# Mutating a minibinder against a Parvularculaceae nitroreductase

An arginine projecting from a helix is the landmark of this site on the target, a nitroreductase from Parvularculaceae. Beside it lies a largely hydrophobic surface of strands and helices. All structures and outcomes here came from computational modelling, and real binding may differ.

Target sequence: MPDHRRVVPYRFIVFAGEARGRAGSILSTMYGNQNPGADAASLALEQQRFLRAPVVVAVVAKTDPAHKTPEWEQVLCCGAVCHNMLLGASASGFAGQWLTEWYAYDREVLAAFGLAQEERIAGFIYLGTAKEDPLERPRVEAADITTHWQGG

Starting binder sequence: HLIEFVGAQPDGEGGPGSVSPEVLELAERFASVAAALQDPDAPEYEPNLERAMELLRQLMAAAEARQ

Co-folded model of the target and the binder:
């Protein structure tokens, strides 16, 4: 019989305490290298990104394209993990924020965080107590993104 | 728009003696249990959600313990 083990296409990297500042130093350095002439304020903002929350969790996608489970479904699983962490935070009366800004796609940053070449970030999940309730974002109308199939 | 979090500002909390192994372990456990929340109709869903919520409370208490 083939291997019946379920693929687990994700892993976690936790940034807490001083490690948040060290991550920021990596971001600031890489940002400066990519943006010659960046001012000190911009570099400081990059330095402080992970310091905005007491805990940041990177959800790393480690998909296996050779597995029986299609890689697209493994990617969707990683997205579900990110969403579940937000759901758990909200259910507990805390807040989570799922971010994938420039640093989530920068291979030098990812290598410095310990990602292998084939690994990707599904999201950085910032966790903590929100200072005020999050603002409700505008919604897309369902009719604008829905079609009714008529059989061809 | 970015969420502003309580007690996250840089003030030296990242010093060598301020992060406990407990914070790291709680974060790992929370992420792992949250990842297991797949099917709201499964019998293990509610216990896992409760476990995730308790782990997060403990994590935030440990990580947000700024006096």
């Amino acid at each position: 019989m083939p291997d019946h083990r379920r693929v687990v296409p994700y892993r976690f990297i936790v940034f807490a305490g001083e490690a948040r500042g060290r991550a920021g130093s990596i971001l600031s350095t890489m940002y400066g290298n990519q943006n010659p002439g960046a001012d000190a304020a911009s570099l400081a903002l990059e330095q402080q990104r992970f310091l905005r929350a007491p805990v940041v969790v990177a959800v790393v996608a480690k998909t296996d394209p050779a597995h029986k489970t299609p890689e697209w479904e493994q990617v969707l699983c990683c997205g579900a993990v990110c969403h579940n962490m937000l759901l758990g935070a909200s259910a507990s009366g805390f807040a989570g924020q799922w971010l994938t800004e420039w640093y989530a796609y920068d291979r030098e940053v990812l290598a410095a965080f310990g990602l292998a070449q084939e690994e990707r970030i599904a999201g950085f999940i910032y966790l903590g107590t929100a200072k005020e309730d999050p603002l409700e974002r505008p919604r897309v109308e369902a009719a604008d993104i829905t079609t009714h199939w008529q059989g061809g | 728009h970015l969420i502003e979090f309580v007690g996250a500002q840089p003030d030296g909390e990242g010093g060598p003696g301020s992060v406990s192994p407990e914070v790291l372990e709680l974060a790992e456990r929370f992420a792992s249990v949250a990842a297991a929340l797949q099917d709201p109709d499964a019998p293990e869903y509610e216990p896992n959600l409760e476990r995730a919520m308790e782990l997060l409370r403990q994590l935030m208490a440990a990580a947000e313990a700024r006096q």

The 67-residue binder laid its N-terminal loop beside that arginine, Arg52, and two helices across the neighbouring surface. Each design was made from, and compared with, the best so far, called the template.

## 1. F30L + A34F

For F30L + A34F, the predicted consequence was much weaker binding. In the binder's first helix, Phe30 had rested on the target's Met85 and Leu127, and Ala34 on Asn84 and Met85. No reliable pose emerged. Shrinking one side chain may have left a gap, or enlarging the other a clash.

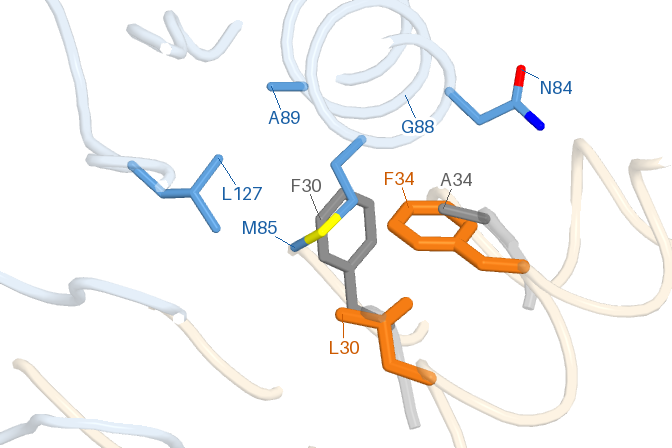
A34F and F30L near the target's Asn84, Met85 and Leu127, with old side chains gray, new ones orange and target residues blue. The close-ups each come from a single predicted structure, whose polar contacts are dashed; only those that persist from model to model count as bonds in the text.

## 2. L2Y + L49M + M60Y

L2Y + L49M + M60Y made for a worse predicted binder, with no dependable placement. Leu2 had touched the target's Arg52 and Leu99, while Leu49 had no steady partner. Met60, in the second helix, had nestled against the target's Val55, Phe94, Leu127 and Gly128, where a rigid tyrosine might fit poorly, though its effect was not isolated.

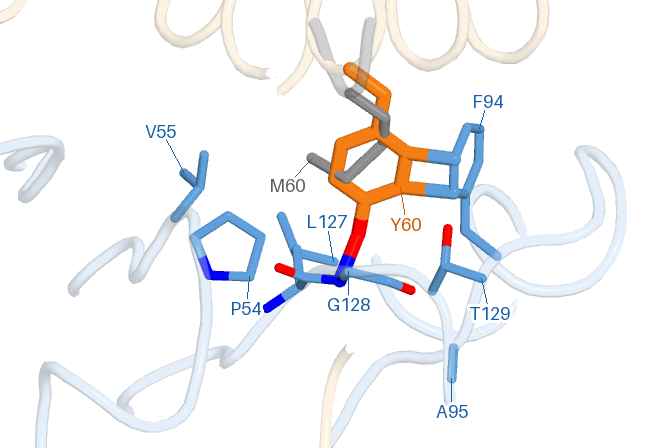
M60Y with the target's Val55, Phe94, Leu127 and Gly128.

## 3. E64I

The binder bearing E64I was expected to engage less tightly than the template. Glu64, late in the second helix, had touched the target's Pro54 and hydrogen-bonded to Thr129, including its backbone. An isoleucine side chain cannot make such bonds, which may be why the pose became uncertain.

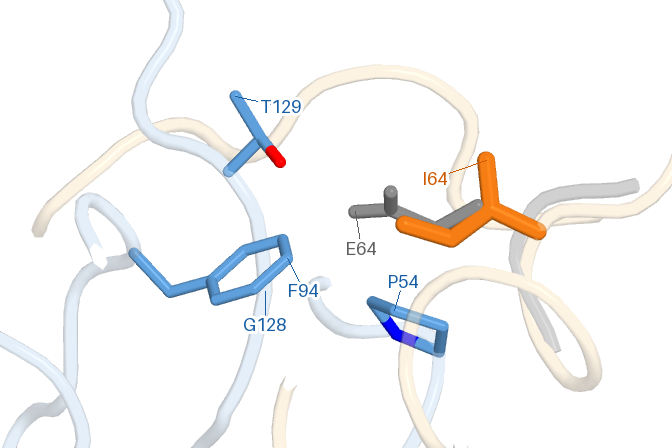
E64I beside the target's Pro54 and Thr129.

## 4. V6K + L49F

With V6K + L49F, predicted binding improved. Lys6 kept valine's backbone pairing with the target's Thr129 and its packing on Thr129 and Lys131, and added Ala130. Phe49 reached the target's Ala91, which leucine had not steadily done, and the backbone of binder Gly17 gained a hydrogen bond to target Glu18. Either longer side chain could have helped. This design became the template.

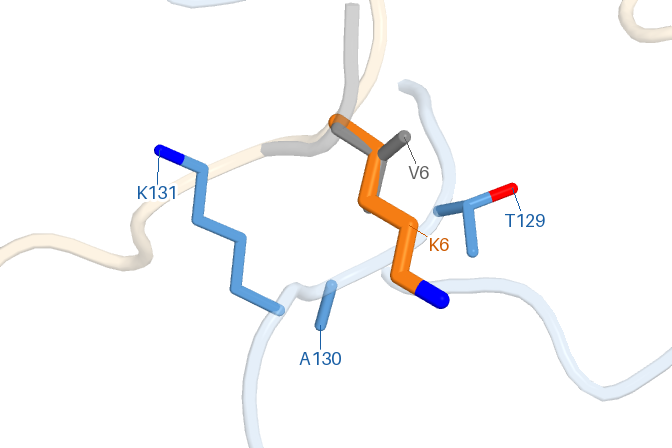
V6K along the target's Thr129, Ala130 and Lys131.

## 5. Q38V

The modelled effect of Q38V was weaker binding. Gln38, just beyond the first helix, had only grazed the target's Arg6. Valine packed on target Ala80, but binder Leu37 lost its backbone hydrogen bond to Asn84. A branched side chain may have disturbed the loop, costing more than it contributed.

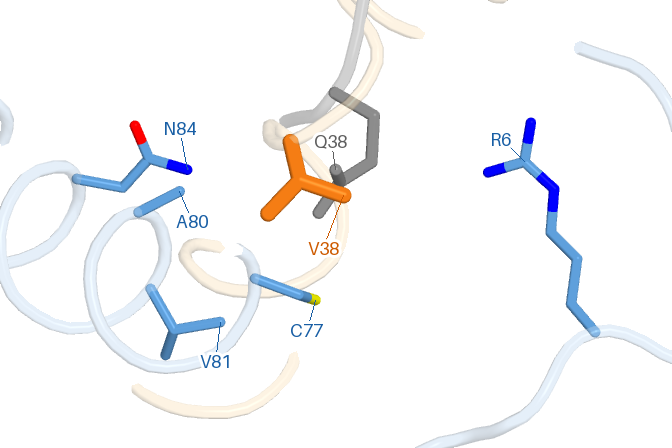
Q38V near the target's Arg6, Ala80 and Asn84.

## 6. I3D + G15R

I3D + G15R gave a far poorer predicted binder that could not be placed reliably. Ile3 had packed on the target's Gln97 and Ala130, its backbone bonding to Arg52 and Gln97, whereas Gly15 merely brushed Glu18. Putting a charge in that packed position was the likelier, though unproven, cause.

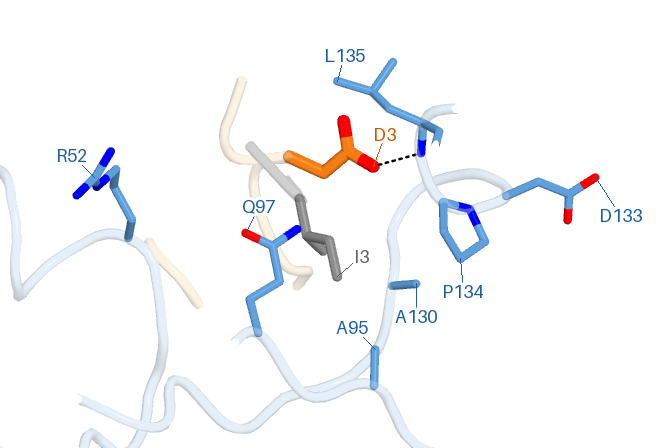
I3D among the target's Arg52, Gln97 and Ala130.

## 7. L2Y + A34E + L59M

Carrying L2Y + A34E + L59M, the binder was predicted to hold much less tightly than the template. Leu2 had lain on the target's Arg52 and Leu99, Ala34 on Asn84 and Met85, and Leu59 on Val55. Glutamate may have been too large for position 34, but three mutations and no credible pose left the cause open.

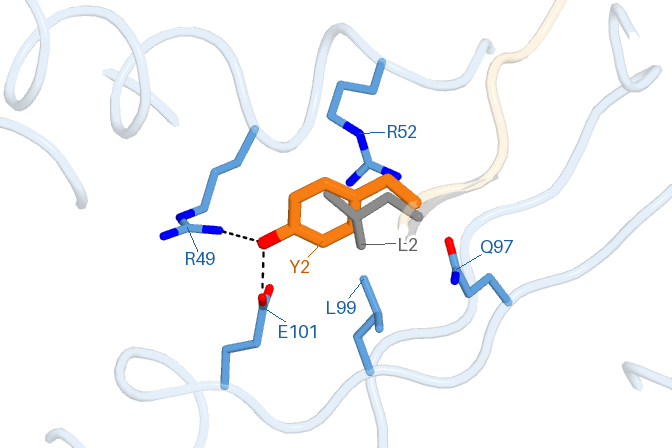
L2Y near the target's Arg52 and Leu99.

## 8. I3Q + A35V

Under I3Q + A35V, computed binding suffered badly and the pose was unresolved. Glutamine made position 3 polar where it had met the target's Gln97 and Ala130. Valine added bulk where Ala35, in the first helix, had fitted against target Tyr10 and Val81. Either could have been responsible.

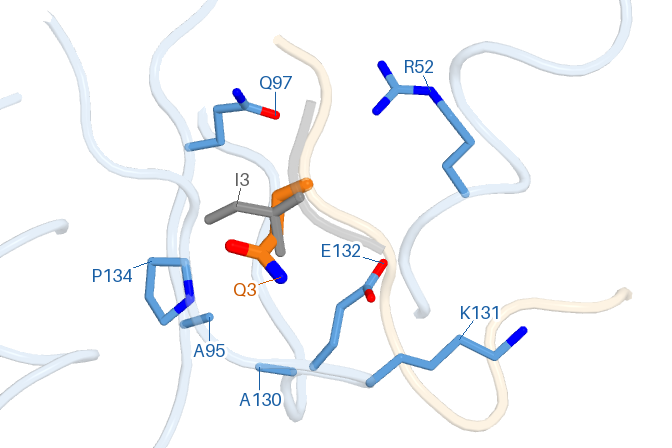
I3Q with the target's Arg52, Gln97 and Ala130.

## 9. I3K

I3K alone brought a steep fall in predicted binding, again without a trustworthy pose. Together with the aspartate and glutamine designs, this suggested that position 3 needed a hydrophobic side chain against the target's Gln97 and Ala130, perhaps to seat the backbone for hydrogen bonding.

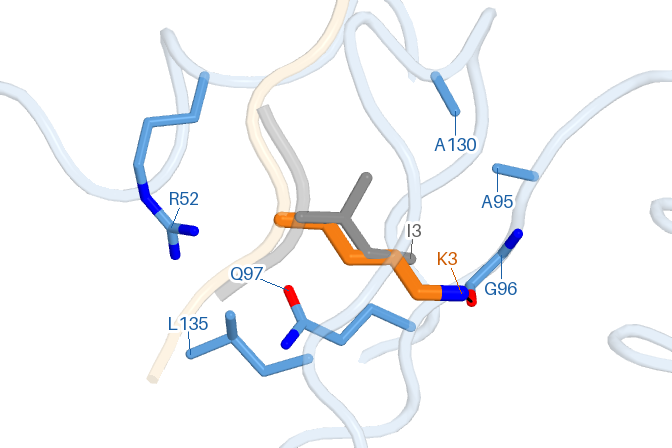
I3K facing the target's Gln97 and Ala130.

## 10. P16H + L24Q + R66G

P16H + L24Q + R66G yielded a weaker binder in the model. Before and after, position 16 skimmed the target's Glu18, position 24 skimmed Val14, and position 66 had no steady partner. However, binder Glu64 lost its packing on Pro54 and its bond to the Thr129 backbone. A nearby glycine might have loosened the helix end.

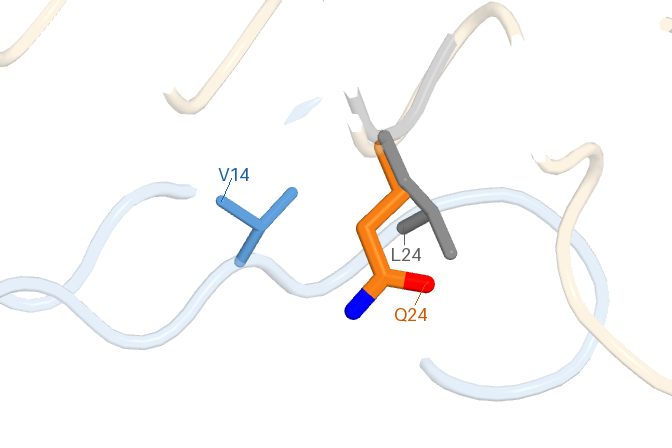
L24Q near the target's Val14.

## 11. Q9D

The Q9D binder was expected to engage about as tightly as the template, which was retained. This loop position hardly reached the target's Arg20, and aspartate added only a glancing contact with Leu51. The charge apparently found no close partner.

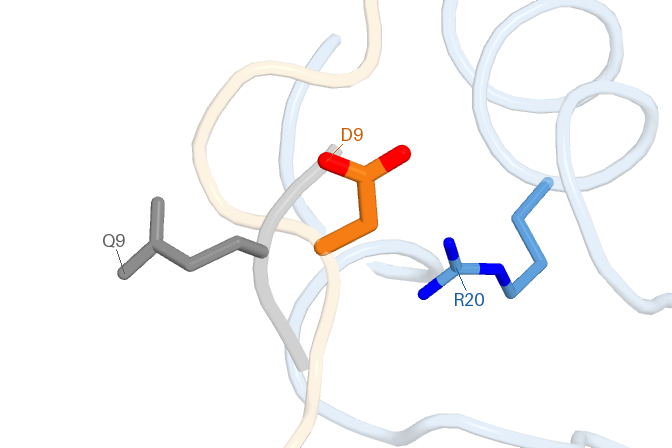
Q9D near the target's Arg20.

## 12. E4D + F30W

With E4D + F30W, predicted binding dropped sharply, leaving no convincing pose. Glu4 had packed on the target's Lys131 and paired with its backbone. Aspartate kept the charge but shortened the reach, while tryptophan may have overfilled Phe30's place on target Met85 and Leu127. Their effects could not be separated.

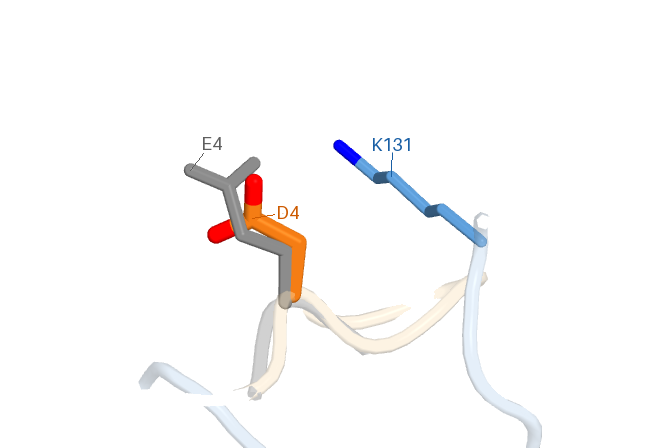
E4D beside the target's Lys131.

## 13. V19M + A34F + L56P

The computed result of V19M + A34F + L56P was far weaker binding and an undefined pose. Val19 had touched the target's Ala16 and Gly17, and Leu56 its Ala89 and Phe94. Proline could have broken the second helix, and phenylalanine could again have crowded position 34 against target Asn84 and Met85.

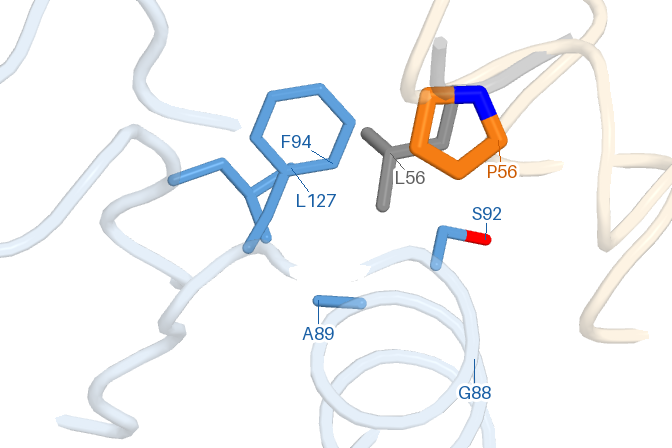
L56P near the target's Ala89 and Phe94.

## 14. M53F

M53F made for a much worse predicted binder, with no settled placement. Met53, in the second helix, had leaned on the target's Ala91. A broad, rigid ring probably could not fit where a flexible chain had.

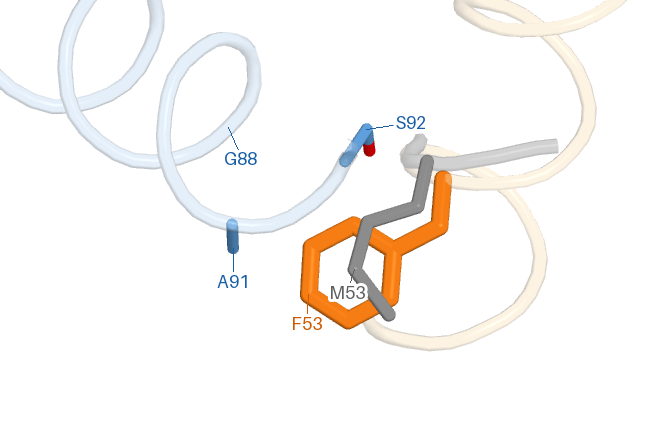
M53F with the target's Gly88, Ala91 and Ser92.

## 15. M53K

The binder with M53K was modelled as engaging more tightly than the template, and replaced it. Lysine kept methionine's contact with the target's Ala91, while binder Gly17 lost its bond to Glu18, so the contacts did not explain the gain. Unlike phenylalanine, lysine is slender and flexible, and may have packed its stem while leaving its charge in water.

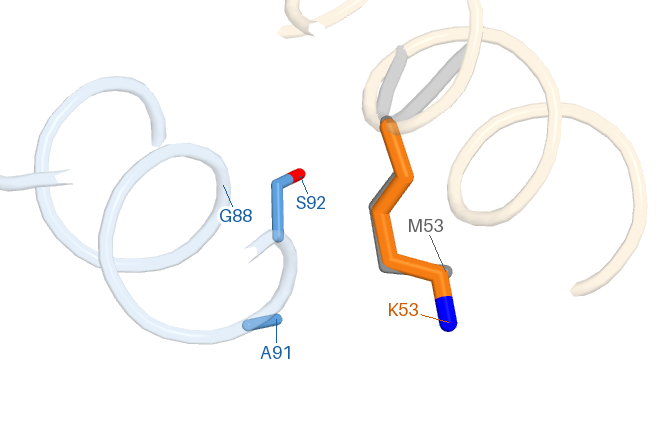
M53K beside the target's Ala91 and Ser92.

## 16. L24D + A42S + L56M

On introducing L24D + A42S + L56M, predicted binding improved. Position 24 still only grazed the target's Val14 and Ala16, and position 42 had no steady partner. Met56 kept leucine's contacts with target Ala89 and Phe94 and added Ser92 and Leu127. Binder Phe30 gained Gly88 and Lys53 gained Ser92, although Ile3 lost Ala95 and Val19 lost Ala16. Methionine's reach was a plausible explanation, never tested alone. All three mutations entered the template.

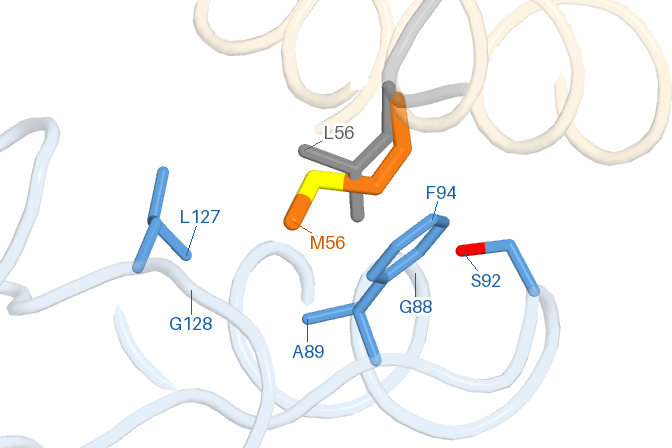
L56M among the target's Ala89, Ser92, Phe94 and Leu127.

## 17. Q9D

Repeated on the new template, Q9D had no appreciable effect on computed binding and was not kept. A faint contact with the target's Arg20 gave way to an equally faint one with Leu51, consistent with a peripheral position.

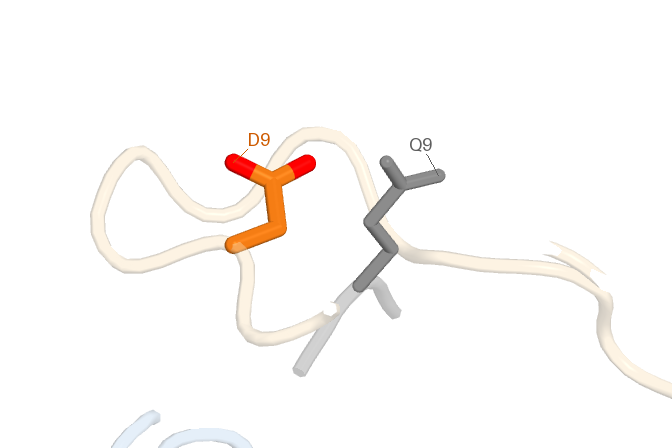
Q9D, with the old binder laid onto the new pose and no target residue close enough to draw.

## 18. A35F

A35F produced a far weaker predicted binder. Phenylalanine kept alanine's contacts with the target's Tyr10 and Val81 and added Cys77, so the contacts alone did not explain the loss. Taken with the earlier design containing A35V, it suggested little room beneath this part of the first helix.

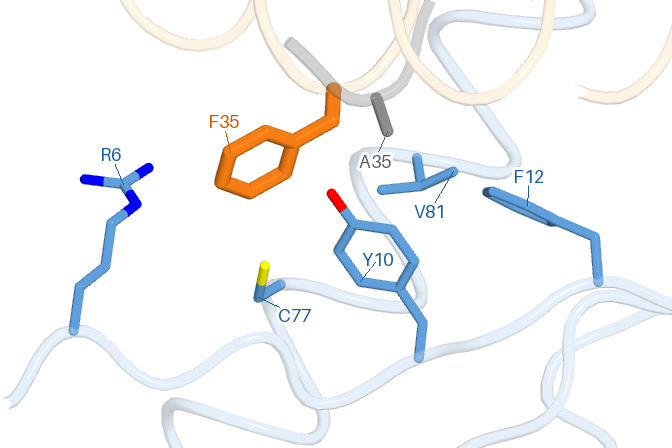
A35F against the target's Tyr10, Cys77 and Val81.

## 19. P10L

The P10L binder was predicted to hold about as tightly as the template, which stayed. Pro10 had just brushed the target's Leu51. Leucine packed on Leu51 and Arg52, and binder Leu37 gained packing on Asn84. Losing proline's rigidity in this loop may have offset those additions.

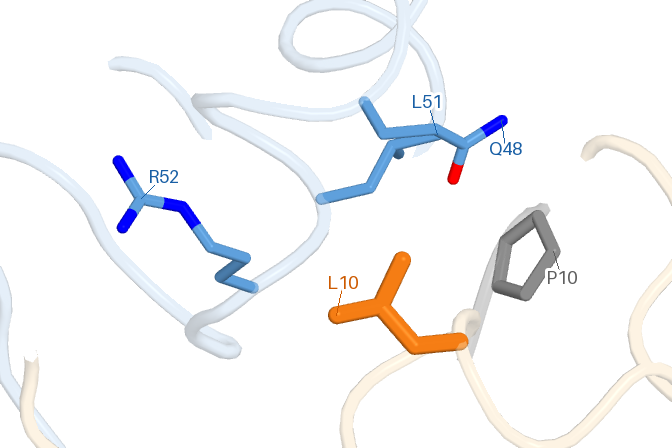
P10L near the target's Leu51 and Arg52, with the old binder laid onto the new pose.

## The best design and what the target wants

Design 16 was the best overall, carrying V6K + L24D + A42S + L49F + M53K + L56M. It was predicted to bind far better than the start, with a confidently modelled interface.

Final binder sequence: HLIEFKGAQPDGEGGPGSVSPEVDELAERFASVAAALQDPDSPEYEPNFERAKELMRQLMAAAEARQ

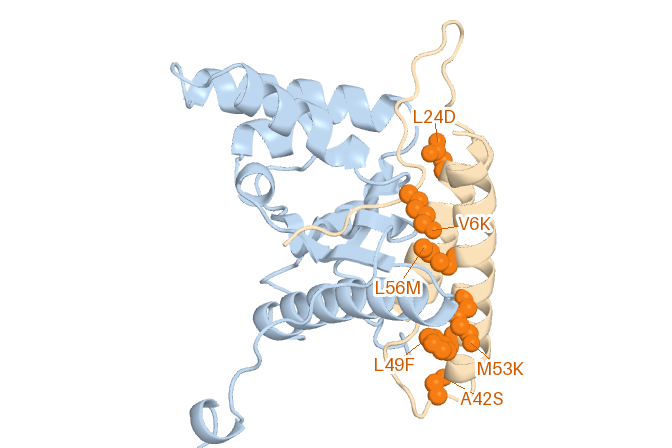
The final complex, with the target pale blue, the binder pale orange and side chains differing from the start as orange spheres.

The predictions favored an N-terminal loop whose backbone bonded to the target's Arg52, Gln97, Thr129 and Lys131, with hydrophobic Ile3 holding its place. Binder Phe5, never mutated, packed between Arg52 and the strand bearing Leu127.

In the first helix, they favored keeping Phe30 on the target's Met85 and Leu127, and small residues at 34 and 35, though only position 35 was tested alone. In the second, they favored flexible, unbranched side chains: Lys53 against target Ala91 and Ser92 and, on evidence from combined mutations, methionines at 56 and 60 over Phe94 and Leu127. Lys6 and Phe49 helped as a pair.

The models argued against polar or charged residues at binder position 3, aromatic rings at 35 or 53, and mutations that cost the hydrogen bonds from binder Leu37 to target Asn84 or from binder Glu64 to target Thr129.